The target is human lysosomal thioesterase PPT2, and the binder is an antibody Fv. The site is a patch of helices and loops where exposed hydrophobic side chains sit among charged ones.

PPT2 sequence: SYKPVIVVHGLFDSSYSFRHLLEYINETHPGTVVTVLDLFDGRESLRPLWEQVQGFREAVVPIMAKAPQGVHLICYSQGGLVCRALLSVMDDHNVDSFISLSSPQMGQYGDTDYLKWLFPTSMRSNLYRICYSPWGQEFSICNYWHDPHHDDLYLNASSFLALINGERDHPNATVWRKNFLRVGHLVLIGGPDDGVITPWQSSFFGFYDANETVLEMEEQLVYLRDSFGLKTLLARGAIVRCPMAGISHTAWHSNRTLYETCIEPWLS

Starting Fv: VH: QVQLVQSGAEVKKPGSSVKVSCKASGGTFSSYAISWVRQAPGQGLEYLGYIIPIFGTANYNEKFKGRVTITADKSTSTAYMELSSLRSEDTAVYYCARVDYTEFGSYGMDVWGQGTMVTVSS VL: DVVMTQSPLSLPVTLGQPASISCRSSQSLVYSDGNTYLNWFQQRPGQSPRRLIYKVSNRDSGVPDRFSGSGSGTDFTLKISRVEAEDVGVYYCMQGTHWPYTFGQGTKLEIK

Predicted complex (target, then binder):
């Protein structure tokens, strides 16, 4: 029989969005228990990410306890950051495949069409003033906002991303790395036509330098220093990169070709 | 220059709700956080919560969580605070105050509304 | 919650003389970015509060230079070098480092 699948949704999202993904799993892996966690829905997805990690941790413990042979995680958008932190803080997780579905793993530096309408000059150049303060860090968007032109502020003020990436010293960093490395596979999914994740290469642990030139995962300091285990996982053959063009941000969980190509092979 | 103008005084019965408005003029409303603070007669200041309108959600002091709702309407540059299940100890002047993230070095409540007296009595 | 303790709670002062108000926090107010989010407010009788000082020592626009703030960590001070009649009111310290943000009890400044 197949390992249970746990699904974690993203910003302003809910469990309802994943009905097509559930159908695909049922068709290819009949009898698979799939749980779409119904926590921090809608506006609650703006709660601090550490609060969300704590809540999701409490929800996954009984599911993992019932499945001693392991589980799979499918984590969408902001949910991929929640899941990565979850894997770092749980010394007893039994996750085989961690499937990161268009998640801003190295951060976000992008306007949405709605925000561009409100601010004809780019809001992304000013959001650091909101986000790199104690008041801003109380909201999830700011927990992974990564302004490449204010990297010193990011490194010092980020209460979440800079910590789970090992970009700022933390007493738990060694334990977090050890726990994360217990995952069987890290499956990275995303693409150039996403339209929300900026740069889209953040889904593959790439990100902007100070000139907004994208440096890929292997050029990132956190990879080179193996701060949370990316270099170790790559050397182990545990990282799967599955880019796909032509998919918008809201379509990743409802595209059959993407499922069959990037997700299905990892749901043993 | 930024001004915050609040709605007028209210007299309410225990168990009811009150909704206080705070209209901002000047500056860009989306660049503000709006805080809500109250002051009972002869007493000090107490922080209720704040909203960042561009995110459309608020952070609440747990003391008031479940009874207070803070919202914002970007189209009218107005923030609202609603307090439910009113008790006599909720009698206070309720202030809104702005935090402007776009001004260098200016963090905290630099502009305050005039206050709204809410009296809860049977 | 971080407790903010002010001293004194009542401060009668002769016009033209200095005044000093102490504020102590129950834990450090230094945030991970190196800033200390300690603010001072003045509330004149019958008026809304007005911010005087932000981030320990930075005077707001339009605040007279007789007001100054100092301190670090958990101990902070507001000083008025020469008290004027218009300075009558209640002064509050507030911390903005640790959610939920909290105020001191207030110090009532009066002219003798």
């Amino acid at each position: 029989s197949y390992k249970p699948v746990i699904v974690v949704h993203g910003l302003f999202d809910s469990s309802y969005s994943f009905r097509h993904l559930l159908e695909y799993i049922n068709e290819t892996h009949p009898g698979t228990v799939v749980t779409v966690l119904d926590l921090f829905d809608g506006r609650e997805s703006l709660r601090p990410l550490w609060e969300q990690v704590q809540g999701f941790r409490e929800a996954v413990v009984p599911i993992m306890a019932k499945a001693p042979q392991g589980v799979h995680l499918i984590c969408y958008s902001q949910g991929g950051l929640v899941c990565r932190a979850l894997l770092s803080v749980m010394d007893d997780h039994n996750v085989d495949s961690f499937i990161s579905l268009s998640s801003p793993q190295m951060g976000q530096y992008g306007d949405t069409d709605y925000l561009k309408w409100l601010f004809p000059t780019s809001m992304r150049s000013n959001l650091y003033r909101i986000c790199y303060s104690p008041w801003g860090q109380e909201f999830s968007i700011c927990n992974y906002w990564h302004d490449p032109h204010h990297d010193d502020l990011y490194l010092n003020a980020s209460s979440f991303l800079a910590l789970i990436n090992g970009e700022r010293d933390h007493p738990n960093a060694t334990v977090w790395r050890k726990n994360f490395l217990r995952v069987g596979h890290l499956v990275l999914i995303g693409g150039p036509d996403d339209g929300v994740i900026t740069p889209w290469q953040s889904s593959f642990f790439g990100f902007y330098d100070a000139n907004e030139t994208v440096l890929e995962m292997e050029e990132q300091l956190v990879y080179l220093r193996d701060s949370f285990g990316l270099k170790t996982l790559l050397a182990r053959g545990a990282i799967v990169r599955c880019p796909m063009a032509g998919i918008s941000h809201t379509a990743w969980h409802s595209n059959r070709t993407l499922y069959e190509t990037c997700i299905e092979p990892w749901l043993s | 220059q930024v001004q915050l103008v609040q709605s007028g005084a209210e007299v309410k019965k225990p168990g009811s709700s009150v909704k206080v408005s705070c209209k901002a003029s000047g500056g860009t409303f989306s660049s503000y956080a709006i805080s809500w603070v109250r002051q009972a007669p002869g007493q000090g200041l107490e922080y209720l919560g704040y909203i960042i309108p561009i995110f459309g959600t608020a952070n609440y002091n747990e003391k008031f969580k479940g009874r207070v709702t803070i919202t914002a309407d970007k189209s009218t540059s107005t923030a609202y605070m609603e307090l439910s299940s009113l008790r006599s100890e909720d009698t206070a002047v309720y202030y809104c105050a702005r935090v402007d993230y776009t001004e260098f070095g200016s963090y905290g409540m630099d502009v305050w509304g005039q206050g709204t007296m809410v009296t809860v009595s049977s | 919650d971080v407790v903010m303790t002010q001293s004194p709670l009542s401060l009668p002062v002769t016009l033209g003389q200095p005044a000093s108000i102490s504020c102590r926090s129950s834990q450090s107010l230094v945030y991970s970015d190196g800033n200390t989010y300690l603010n001072w407010f003045q509330q004149r009788p019958g008026q809304s509060p007005r911010r005087l000082i932000y981030k320990v020592s930075n005077r707001d626009s339009g605040v007279p230079d007789r007001f100054s703030g100092s301190g670090s960590g958990t101990d902070f001070t507001l000083k008025i070098s020469r008290v004027e009649a218009e300075d009558v009111g209640v002064y509050y310290c507030m911390q903005g480092t640790h959610w939920p943000y909290t105020f001191g009890q207030g110090t009532k400044l009066e002219i003798k």

Every structure and binding effect here is computed, not measured. Numbering runs sequentially along each chain, and binder residues are labelled heavy or light.

At the start, CDR-H2 covers PPT2 Ile130 and Phe139, aromatics from both chains surround target Trp135, and CDR-L1 reaches target Asn156. Each mutant is compared with the template, meaning the best design so far.

The first mutant is heavy S35H/T102D plus light N58D. Heavy Thr102 (CDR-H3) grazes target Arg129, while heavy Ser35 (CDR-H1) and light Asn58 (CDR-L2) make no consistent contact. With these substitutions, predicted affinity falls sharply. The histidine only brushes target Trp135, neither aspartate engages PPT2, and light Ser32 loses its hydrogen bond to target Asn156. Possibly the larger histidine disturbs the neighbouring loops.

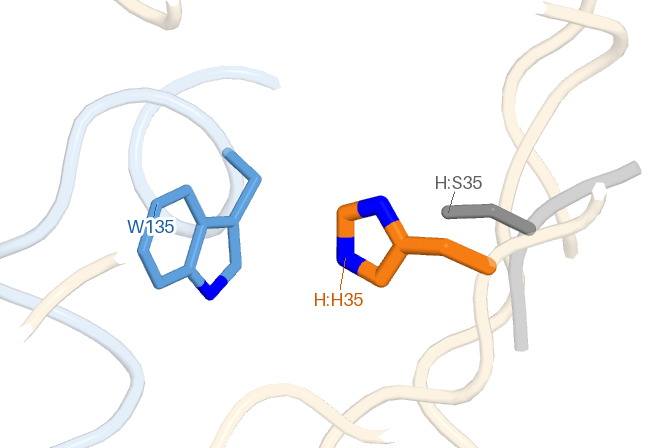
Heavy S35H beside target Trp135, with the old side chain gray, the new one orange and target residues blue. Dashes in these pictures mark polar contacts in a single prediction; the description keeps to bonds found in a majority of the models.

Next is heavy T102D/E103Y plus light N58D. Heavy Glu103, like the threonine beside it, skims target Arg129. Introducing this set greatly lowers predicted affinity. The Fv has no reliable modelled placement, so contacts cannot explain the loss.

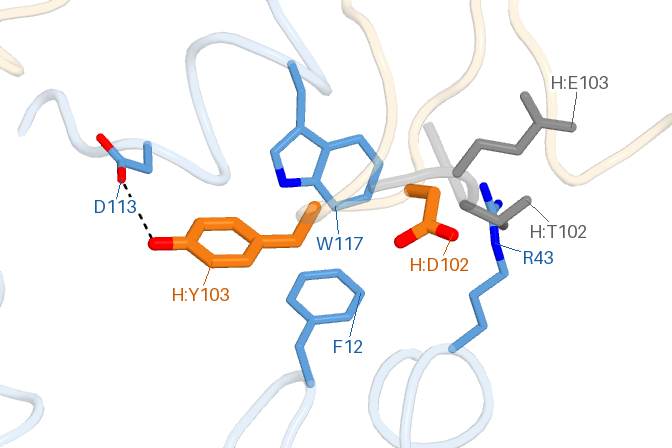
Heavy T102D/E103Y, with the template overlaid on the mutant's pose and target Phe12, Arg43, Asp113 and Trp117 drawn.

Heavy T102D/Y107F plus light N58D pairs the same aspartates with a change to a CDR-H3 tyrosine that lies against target Ser133 and Trp135. Here's what that does: it leaves predicted affinity about unchanged. The phenylalanine keeps the Trp135 contact and gives up Ser133, suggesting the hydroxyl is dispensable. The template stays the same.

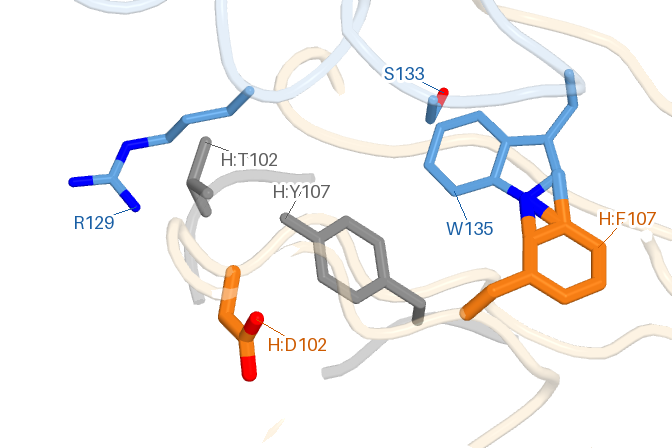
Heavy T102D/Y107F with target Arg129, Ser133 and Trp135.

Now take heavy S31D plus light S32D. The heavy serine, in CDR-H1, has no regular partner, while the light one, in CDR-L1, hydrogen-bonds to the backbone of target Asn156. This variant is predicted to bind far less strongly. Light Asp32 trades that bond for a salt bridge to target Arg168, and heavy Asp31 stays unengaged. An exposed ion pair may not repay the cost of desolvation and the lost bond, though neither substitution is tested alone.

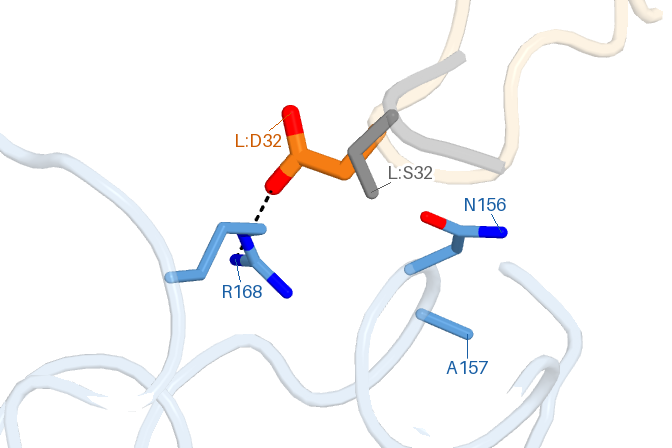
Light S32D with target Asn156, Ala157 and Arg168.

Heavy T102D/G105S plus light N58D brings back the aspartates and replaces a CDR-H3 glycine that makes no lasting contact. This mutant should bind more avidly than the template, according to the prediction, and it becomes the new template. None of the three new residues holds a target contact, so there is no direct explanation. Serine might restrict the loop's flexibility.

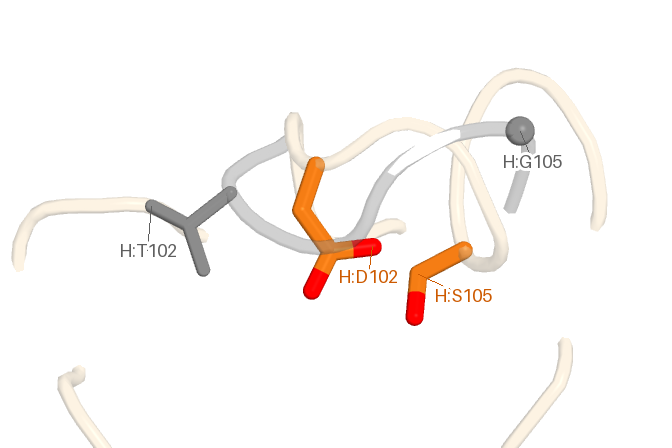
Heavy T102D/G105S, with the preceding design overlaid on the mutant's pose.

Heavy T57A/S105G restores that glycine and trims a CDR-H2 threonine resting on target Leu46 and Phe139. With this pair, modelled affinity probably falls. The alanine reaches only Phe139, and although contacts form elsewhere, heavy Ile54, Phe55 and Tyr101 all let go of target Ile130. Looser hydrophobic packing is a plausible cause.

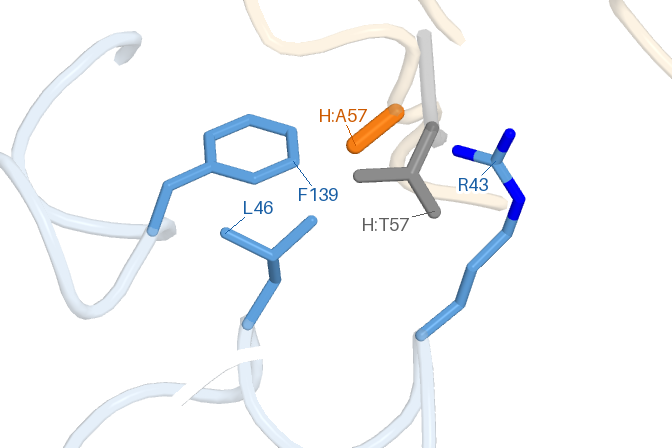
Heavy T57A with target Arg43, Leu46 and Phe139.

Light Y101R replaces a CDR-L3 tyrosine that leans on target Trp135. Introducing it keeps predicted affinity about level, and it is not adopted. The arginine still lies against Trp135 and adds a salt bridge to target Glu138. Contacts lost elsewhere, with target Arg129, Ile130 and Ala157, may offset the gain.

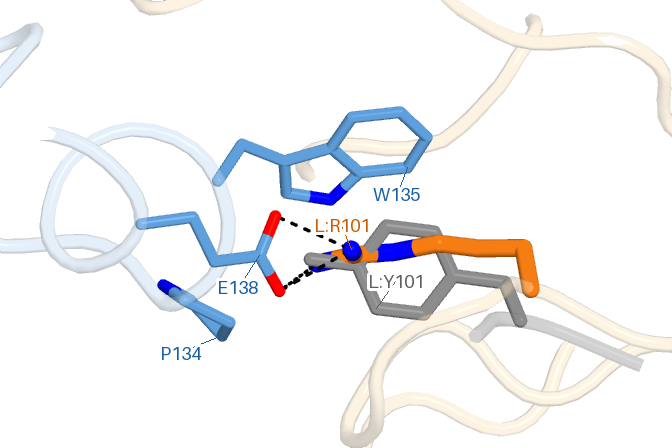
Light Y101R with target Pro134, Trp135 and Glu138.

Heavy Y50W/S105G combines the glycine reversion with a CDR-H2 change. Heavy Tyr50 touches target Trp135 and Phe139 and hydrogen-bonds to the Trp135 backbone. Here's what the pair does: it lowers computed affinity drastically. No dependable binding geometry emerges. One guess is that an indole is too bulky here and cannot reproduce the hydroxyl's bond.

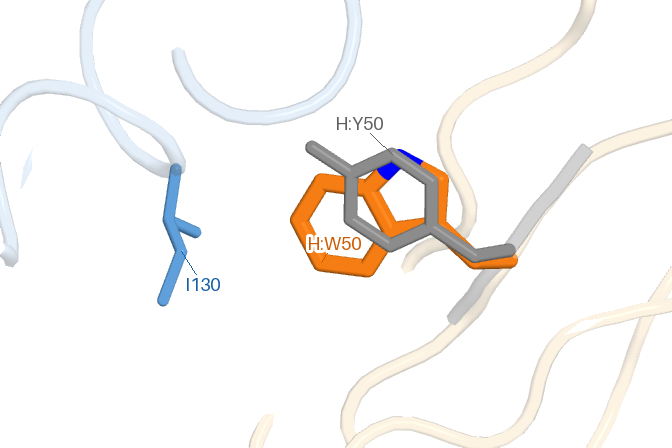
Heavy Y50W, with the template overlaid on the mutant's pose and target Ile130 drawn.

Heavy S105G/S106Y changes two CDR-H3 serines, neither in sustained contact with PPT2. This variant probably binds less strongly, going by the prediction. The new tyrosine lands on target Ile130, Ser133 and Trp135, but heavy Tyr101 loses Ile130 and Trp135. The added ring seems to displace an existing one.

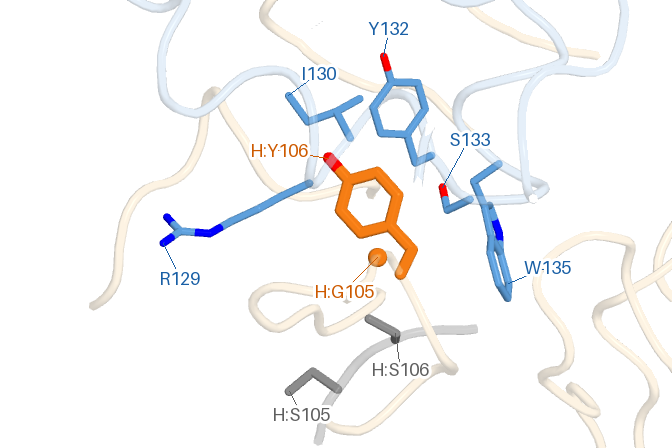
Heavy S105G/S106Y with target Arg129, Ile130, Tyr132, Ser133 and Trp135.

Then comes heavy T57A/D102G plus light Y31W. Heavy Thr57 touches target Leu46 and Phe139, and heavy Asp102 has no partner. Light Tyr31, in CDR-L1, contacts target Pro134 and Ala157, hydrogen-bonding to the latter's backbone. This mutant is expected to bind slightly more avidly than the template, and all three substitutions carry forward. The tryptophan loses the hydrogen bond but spreads across target Tyr132, Ser133, Pro134, Gln137 and Ala157. The alanine keeps Phe139, and the glycine grazes target Arg129. The broader ring may be what helps, but its effect is not isolated.

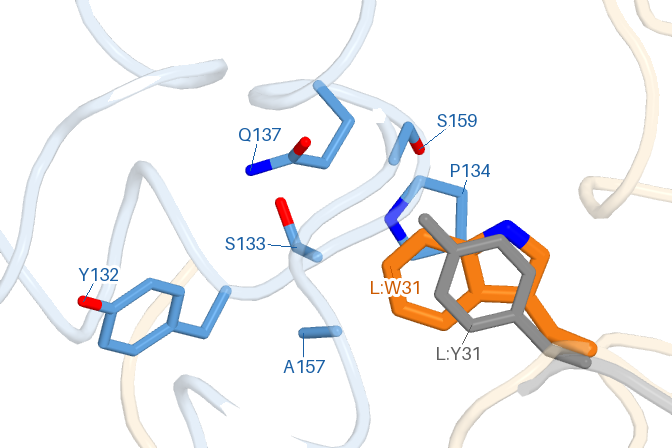
Light Y31W with target Tyr132, Ser133, Pro134, Gln137 and Ala157.

Heavy Y101F plus light Y101R alters a tyrosine in each CDR3. The heavy one touches target Ile130, the light one target Trp135. With both substitutions, predicted affinity rises, and this becomes the template. The phenylalanine nestles among target Arg129, Ile130, Ser133 and Trp135. The arginine keeps Trp135 and pairs with target Glu138, which also gains a hydrogen bond from heavy Tyr50. Since the arginine alone is neutral in the earlier template, the gain may come from a less polar ring settling closer, or from the substitutions working together.

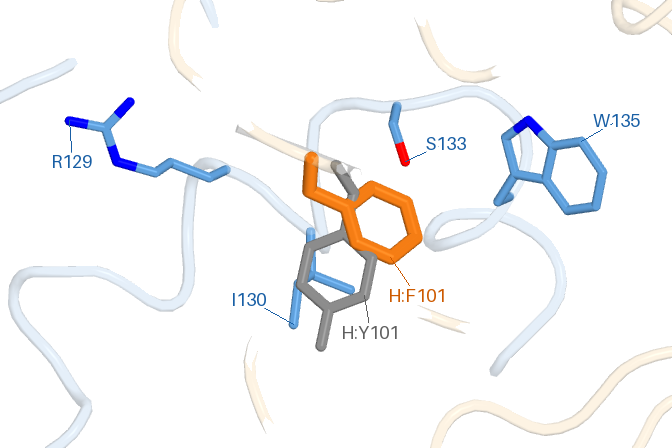
Heavy Y101F with target Arg129, Ile130, Ser133 and Trp135.

Heavy F104Y/S105G plus light S32R changes two unengaged CDR-H3 residues and the serine bonded to target Asn156. Introducing them keeps modelled affinity about the same, so the template stands. The heavy positions remain unengaged. The arginine bonds to the backbone of target Ala157 and touches that residue and Ser159, but repulsion from nearby target Arg168 may cancel the benefit.

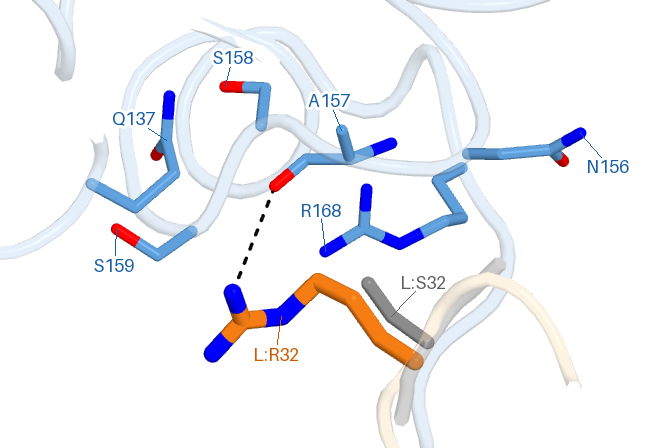
Light S32R with target Asn156, Ala157, Ser159 and Arg168.

Consider heavy I54W/Y107L plus light G96M. Heavy Ile54 (CDR-H2) sits against target Phe119, Met123 and Ile130, and heavy Tyr107 against target Ser133, Pro134 and Trp135. Light Gly96 (CDR-L3) just brushes those last two. Here's what the trio does: it lowers predicted affinity. The tryptophan swaps Phe119 for target Leu127, which heavy Phe55 loses. The leucine keeps only Ser133, while the methionine reaches Trp135. Crowding in CDR-H2 and the missing ring at heavy 107 could both contribute.

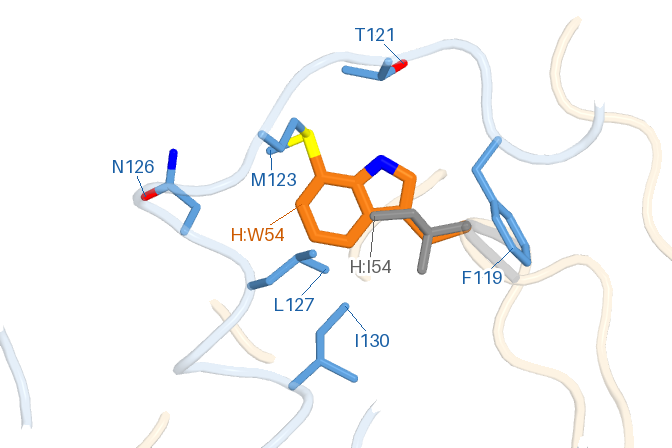
Heavy I54W with target Phe119, Met123, Leu127 and Ile130.

Heavy F55L shrinks a CDR-H2 residue that contacts target Leu127, Ile130, Phe139, Ile141 and Cys142, and whose backbone bonds to target Arg43. This variant is predicted to bind about as strongly, and is not kept. The leucine retains only Phe139 and Cys142, but the loop backbone now bonds to target Tyr114 and heavy Ile54 picks up Leu127. Its neighbours apparently compensate.

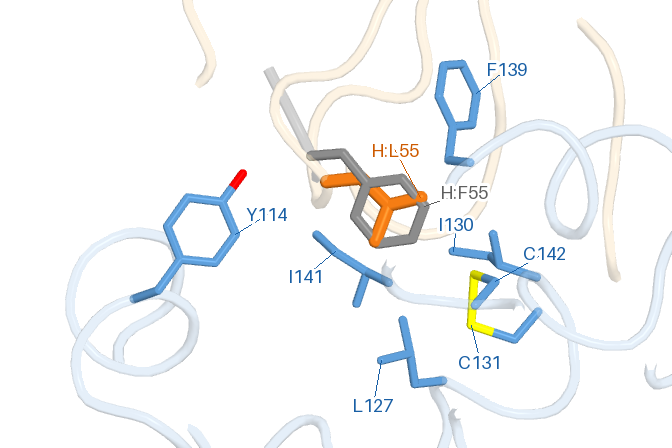
Heavy F55L with target Tyr114, Leu127, Ile130, Phe139, Ile141 and Cys142.

The best design overall carries heavy T57A/Y101F/T102G/G105S and light Y31W/N58D/Y101R, and is predicted to bind far better than the starting Fv.

Its sequence: VH: QVQLVQSGAEVKKPGSSVKVSCKASGGTFSSYAISWVRQAPGQGLEYLGYIIPIFGAANYNEKFKGRVTITADKSTSTAYMELSSLRSEDTAVYYCARVDFGEFSSYGMDVWGQGTMVTVSS VL: DVVMTQSPLSLPVTLGQPASISCRSSQSLVWSDGNTYLNWFQQRPGQSPRRLIYKVSDRDSGVPDRFSGSGSGTDFTLKISRVEAEDVGVYYCMQGTHWPRTFGQGTKLEIK

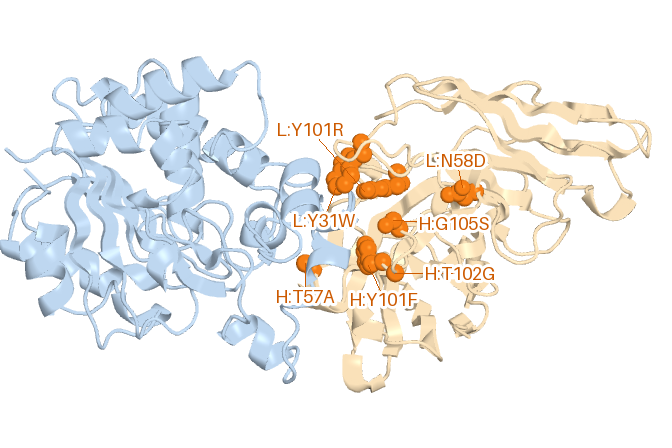
The final complex, with PPT2 pale blue, the Fv pale orange and side chains that differ from the start as orange spheres.

So what does PPT2 want? The predictions favor aromatic packing around target Trp135: tyrosine at heavy 50, where it also makes hydrogen bonds, phenylalanine at heavy 101, and either ring at heavy 107. Over target Ile130 and Phe139, they favor hydrophobic CDR-H2 residues, with isoleucines retained at heavy 52 and 54 and phenylalanine or leucine at heavy 55. The preferred light chain offers a broad ring at 31, a backbone hydrogen-bond partner at 32 and, alongside heavy Phe101, an arginine at 101 facing target Glu138.

The things to avoid all come from combined substitutions, so individual blame is uncertain. Still, the predictions argue against extra bulk at heavy 35, 50, 54 and probably 106, tyrosine at heavy 103, leucine at heavy 107 and aspartate at light 32.